Q: The target is a YadA-like family protein from Burkholderiaceae, possibly just one domain of it.

Target sequence: MKTAPGNPQVSPGSNSVALGVNSVDDGRPNVVSVGSPTSQRQVINVAPGTEGTDAVNLDQLNGLSTSVSKSLSNQQGQINSLNAQLNQTQQALQQTDTMARQGVAAATALTMVPQVEPGKRISVGFGVGRFAGQSGMAFGASAHITSSSVIKLGIGMSGSNKTYGAGYGLNW

Starting minibinder: NEEAIEALEEFQEDSNEFFERLLEILEEDSEEDDDDDEEFISTVKKASKIENKLIDDLKELLEEEDLEDSIDILLSFFELLDNQ

A: Every structure and binding outcome here is a computational prediction, not a measurement.

Q: Are the binder replacements F18->W, F19->H and F77->Y, made together, deleterious to binding?

A: Yes, they are predicted to be deleterious. In the starting design, F18 and F19 of helix 1 rest against the target's F126, while F77 of helix 3 lies over its V124, G140 and A141. The variant has no reliable pose. Added bulk or polarity may disturb these nonpolar contacts, but no single replacement can be blamed.

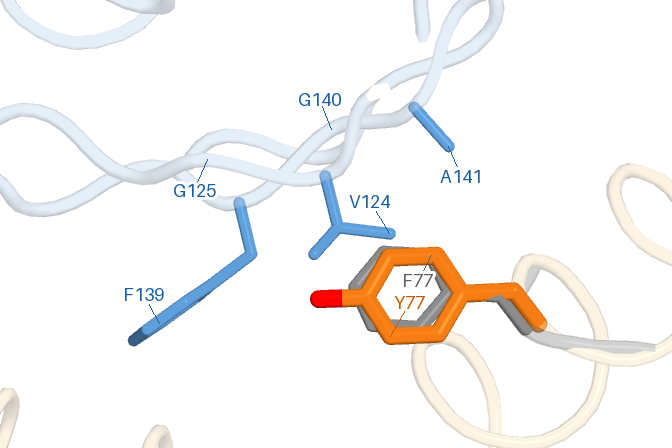
F77->Y near the target's V124, G140 and A141, with the old side chain gray, the new one orange and target residues blue. Each close-up shows one of several predicted models, with close polar atoms joined by dashes; only those that persist from model to model count as bonds in the text.

Q: Would F11->P, K46->Q and I50->T hurt the binder's grip?

A: Yes, they would be expected to weaken it. The binder's F11 only grazes the target's V124 and F126. On helix 2, K46 leans on the target's M137, and I50 on M137 and F139. No dependable pose emerges. Proline could disrupt helix 1, and threonine offers less nonpolar surface than isoleucine, though these effects cannot be separated.

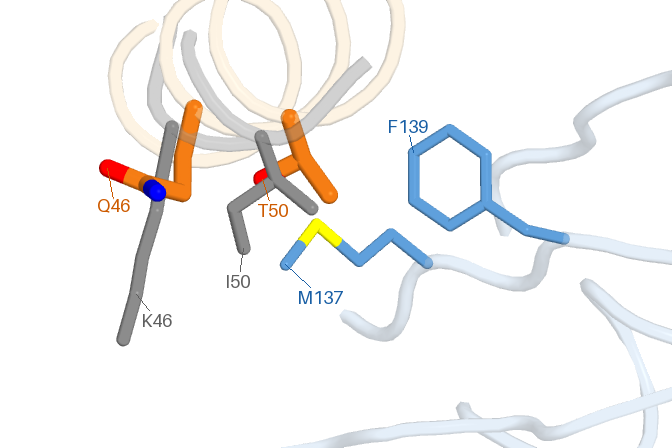
I50->T and K46->Q beside the target's M137 and F139.

Q: Is I50->M alone expected to be affinity-enhancing or affinity-reducing?

A: Expected to be reducing. Methionine keeps the hydrophobic character that suits the target's M137 and F139, but it is longer and more flexible than isoleucine. Without a trustworthy pose, the cause is unclear.

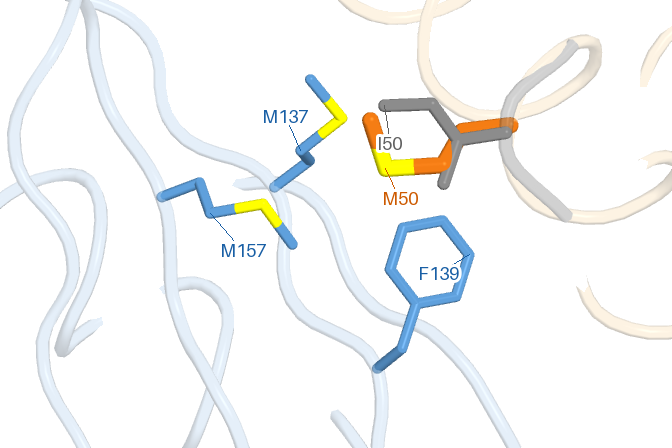
I50->M with the target's M137, F139 and M157.

Q: With D37->T, E68->K and F78->H, is binding tightened or loosened?

A: Greatly loosened, by the look of the prediction. In the incumbent, still the starting design, D37 forms a salt bridge with the target's R130, E68 makes a backbone hydrogen bond with its R121, and F78 covers its L153, G154, I155 and Y164. The variant cannot be placed with confidence. It removes a charge pair, puts a positive charge near an arginine and makes a hydrophobic contact more polar, and any of these could matter.

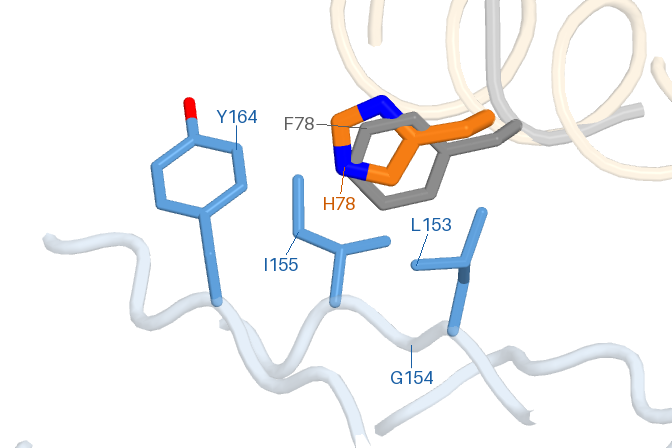
F78->H against the target's L153, G154, I155 and Y164.

Q: What is the net effect when the incumbent takes I50->Y?

A: A net loss in predicted binding. Tyrosine puts a broad ring and a hydroxyl where isoleucine fits against the target's M137 and F139. The compact side chain may simply fit better, but the pose is too uncertain to show it.

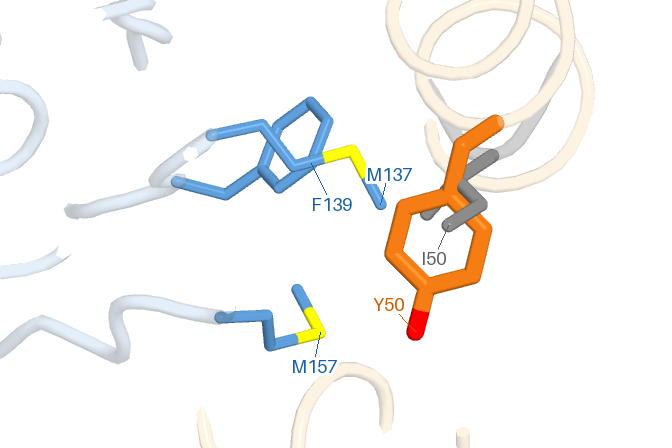
I50->Y near the target's M137, F139 and M157.

Q: How would L75->I change the interaction?

A: It likely wouldn't change it, according to the prediction. The binder's L75, on helix 3, only brushes the target's L153, and isoleucine makes no lasting contact. There seems little to lose here, and the incumbent stays.

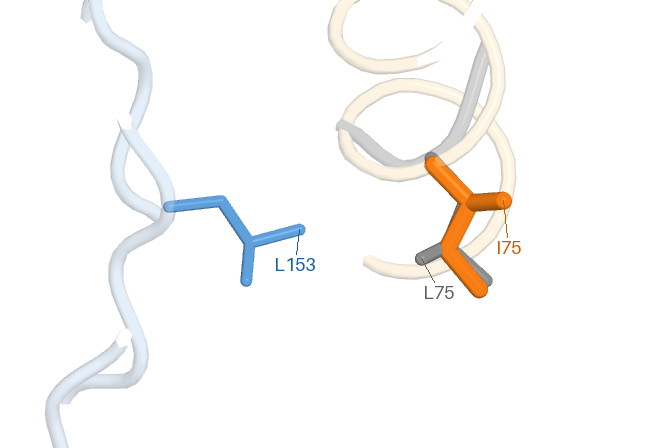
L75->I beside the target's L153.

Q: Are L8->S, F40->Y and A47->M deleterious to binding?

A: Yes, severely so in the prediction. The binder's L8, on helix 1, hardly reaches the target's V124. On helix 2, F40 lies against the target's V128 and R130, and A47 against M137. No credible pose results. Methionine may crowd the space alanine occupies, but the new hydroxyl at 40 or the lost leucine could also be responsible.

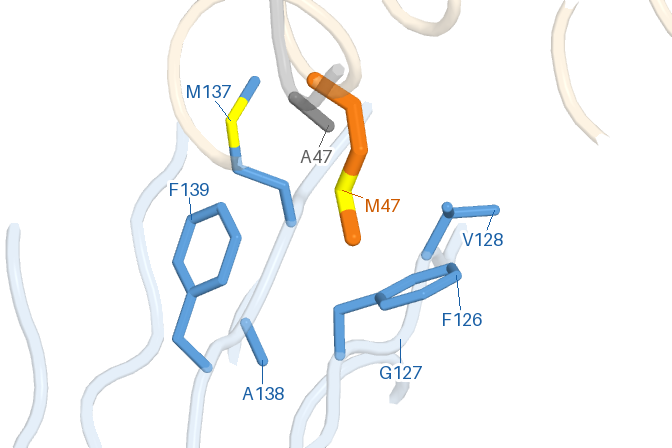
A47->M among the target's F126, V128, M137 and F139.

Q: Would F11->Y hurt the binder's grip?

A: No, it is predicted to improve it, and this variant becomes the incumbent. Like phenylalanine, tyrosine lightly touches the target's V124 and F126, and it also skims G125. Meanwhile the binder's E51 loses contact with F126. A hydroxyl may suit this position at the interface's edge, but the contacts do not really explain the gain.

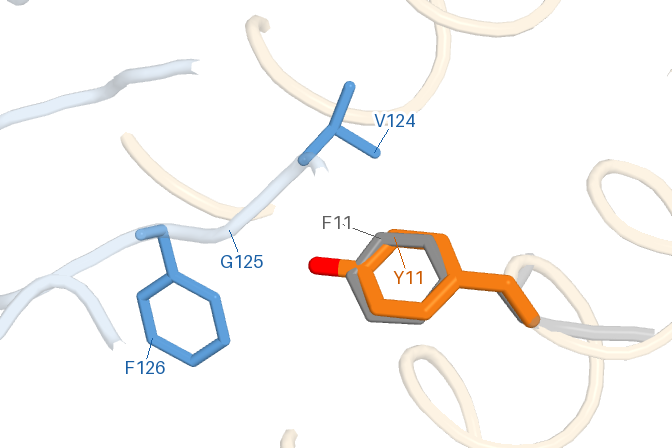
F11->Y alongside the target's V124, G125 and F126.

Q: Are E39->L, I50->M and D82->A together expected to be affinity-enhancing or affinity-reducing?

A: Expected to be neither, so none is kept. On helix 2, E39 hydrogen-bonds to the target's S135, which leucine only grazes. On helix 3, alanine gives up D82's hydrogen bonds with the target's K162 and Y164, although the binder's Q84 picks up a backbone hydrogen bond with K162. M50 keeps the target's M137 and F139 and reaches M157, which the binder's L81 lets go. Gains and losses may cancel. Since I50->M fared worse alone in the starting design, its effect seems to depend on context.

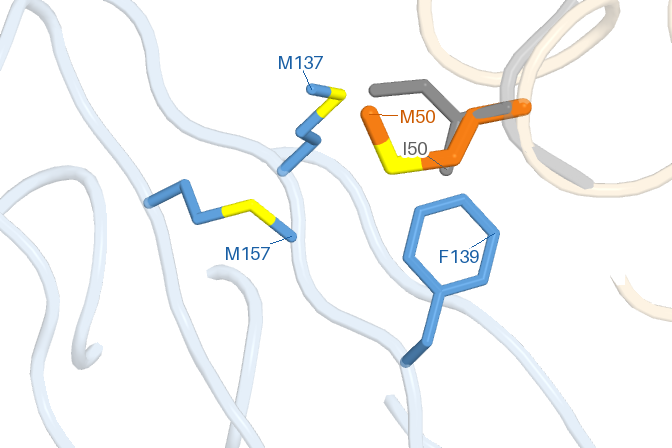
I50->M amid the target's M137, F139 and M157.

Q: With A47->G, is binding tightened or loosened?

A: Loosened, going by the model. Alanine's methyl group sits against the target's M137, whereas glycine makes only glancing contact with F126, M137 and F139. Elsewhere, the binder's F18, L74 and D82 stop packing against the target's F126, A143 and Y164, respectively. Glycine probably leaves a gap and makes helix 2 less stable.

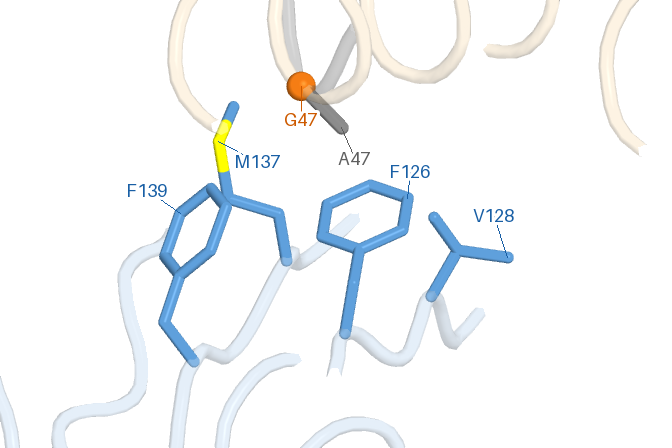
A47->G facing the target's F126, V128, M137 and F139.

Q: What is the net effect of giving the incumbent D36->Y, I50->W and F78->I?

A: A large net loss in computed binding. The binder's D36 had a backbone hydrogen bond with the target's R130 and touched G133, while I50 and F78 lay on hydrophobic strand residues. The variant's pose is unresolved. Tryptophan may be too large at 50 and isoleucine too small at 78, but the trial isolates neither, nor the change at 36.

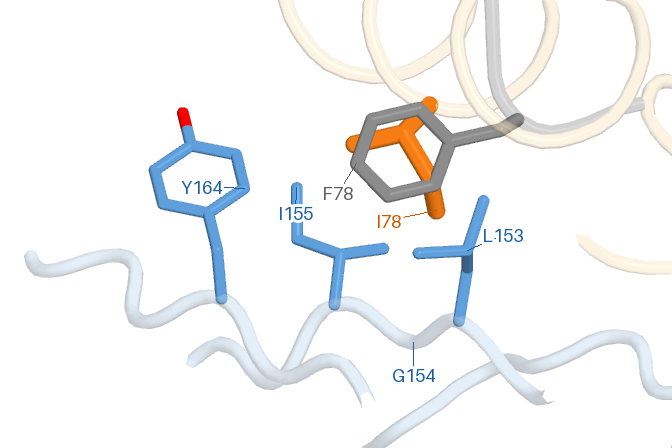
F78->I by the target's L153, G154, I155 and Y164.

Q: How would E39->N, S48->K and F77->H change the interaction?

A: They would strengthen it, by prediction, and all three enter the incumbent. H77 lies on the target's V124, G140 and A141 as phenylalanine did, so a smaller, more polar ring evidently fits over this low-profile patch. N39 loses glutamate's hydrogen bonds to the target's S135, but the binder's F40 gains a backbone hydrogen bond with that serine. The binder's T43 now meets the target's G136, while F78 leaves G154. Neither serine nor lysine at 48, on helix 2, steadily contacts the target. The credit cannot be assigned to any one replacement.

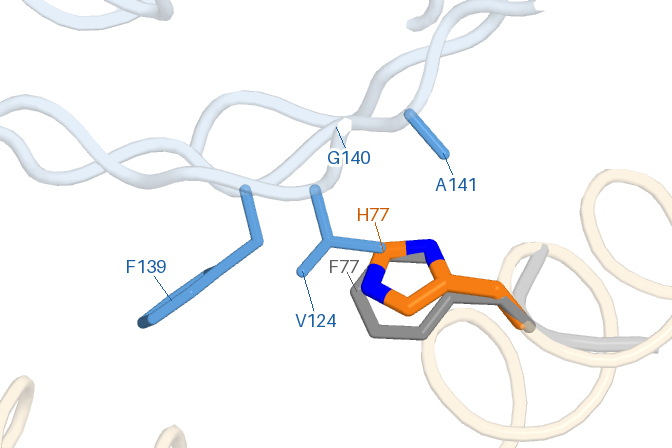
F77->H over the target's V124, F139, G140 and A141.

Q: Is S70->P deleterious to binding?

A: No; it is predicted to be advantageous, and it is carried forward. Proline gives up serine's hydrogen bond to the target's R121 but still nestles against that residue, and the binder's N39 gains a hydrogen bond to the backbone of the target's S135. Position 70 lies at the start of helix 3, where proline is often well accommodated, so a stiffer backbone may outweigh the lost bond.

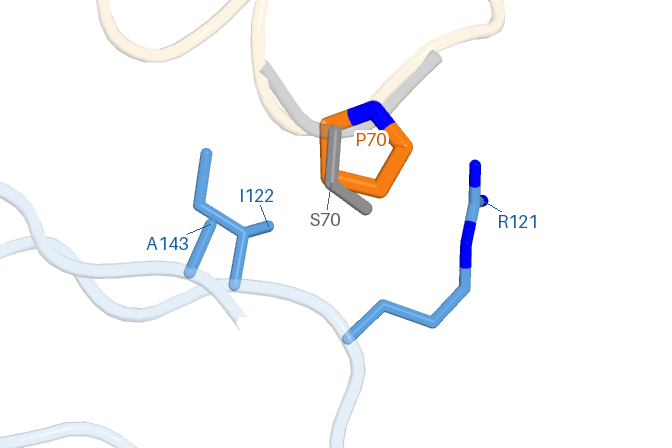
S70->P next to the target's R121, I122 and A143.

Q: Would L75->Y hurt the binder's grip?

A: No, predicted binding holds steady, and leucine stays. Its faint contact with the target's L153 disappears, and tyrosine finds no consistent partner. As with isoleucine, this suggests position 75 contributes little.

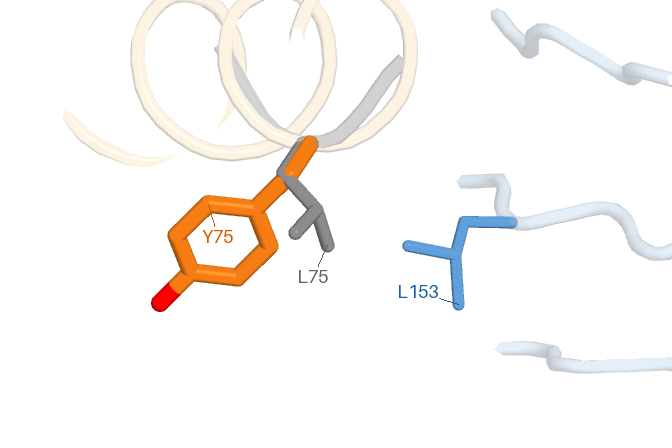
L75->Y near the target's L153.

Q: Is F78->Y expected to be affinity-enhancing or affinity-reducing?

A: Expected to be reducing. Tyrosine touches the target's L153, I155 and Y164 just as phenylalanine does, but the binder's D82 loses its salt bridge with the target's K162 and its packing against Y164. The hydroxyl may sit poorly on this hydrophobic patch and unsettle the nearby aspartate.

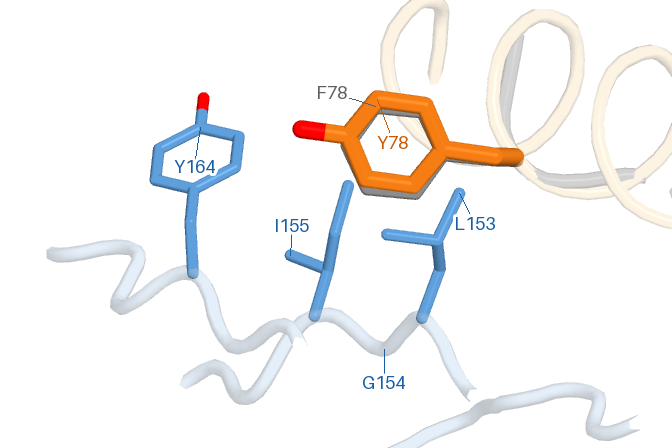
F78->Y on the target's L153, G154, I155 and Y164.

Q: With A47->D, is binding tightened or loosened?

A: Sharply loosened, as modelled, with no convincing pose. Aspartate replaces the methyl group that meets the target's M137 with a larger, charged side chain. Burying that charge on a nonpolar surface is probably costly. Along with the glycine result and the trial containing methionine, this points to a snug site for alanine.

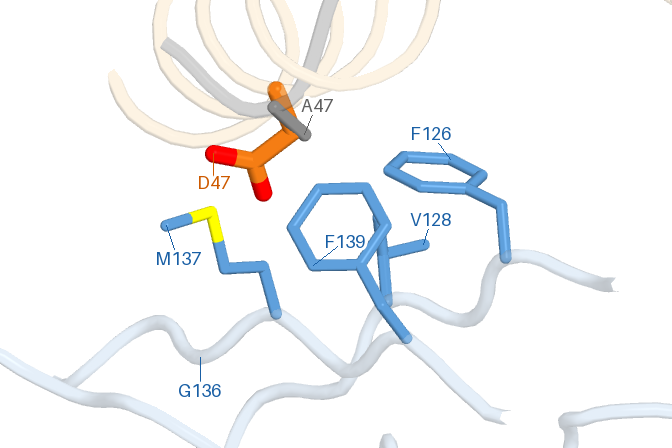
A47->D amid the target's F126, V128, M137 and F139.

Q: Which design comes out best overall?

A: The one carrying F11->Y, E39->N, S48->K, S70->P and F77->H. It is predicted to bind far better than the starting design, and its interface is modelled with confidence.

Final sequence: NEEAIEALEEYQEDSNEFFERLLEILEEDSEEDDDDDENFISTVKKAKKIENKLIDDLKELLEEEDLEDPIDILLSHFELLDNQ

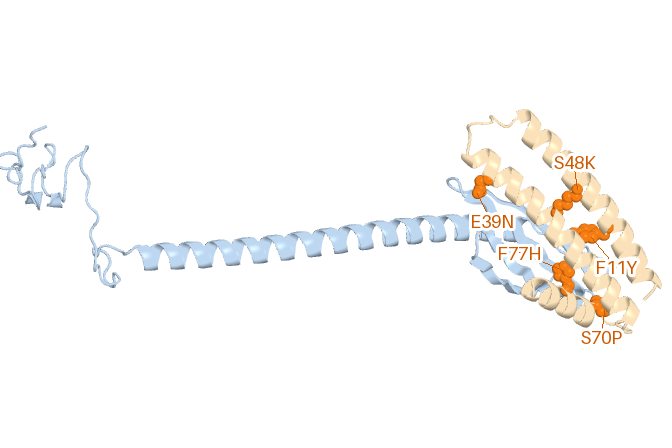
The whole final complex, with the target pale blue, the binder pale orange and the side chains that differ from the start as orange spheres.

Q: What does this target want from a binder?

A: The predictions favor helices that lay closely fitting, mostly nonpolar side chains across its strands. The binder's A47 and I50 meet the target's M137, with I50 also on F139, and they seem to need a small side chain and a compact hydrophobic one, respectively. Phenylalanine is favored at 78, against the target's L153, I155 and Y164. The binder's F18 and F19 cover the target's F126, F40 covers V128, and L74 and L81 extend the hydrophobic contact along helix 3, though none of these was varied alone.

Polar contacts flank this surface: the binder's D37 with the target's R130, N39 with S135, and D82 with K162 and Y164. The predictions also favor tyrosine at 11 and proline at 70, and accept histidine at 77, while position 75 is tolerant. They argue against glycine or aspartate at 47, tyrosine at 78, and bulky rings at 50.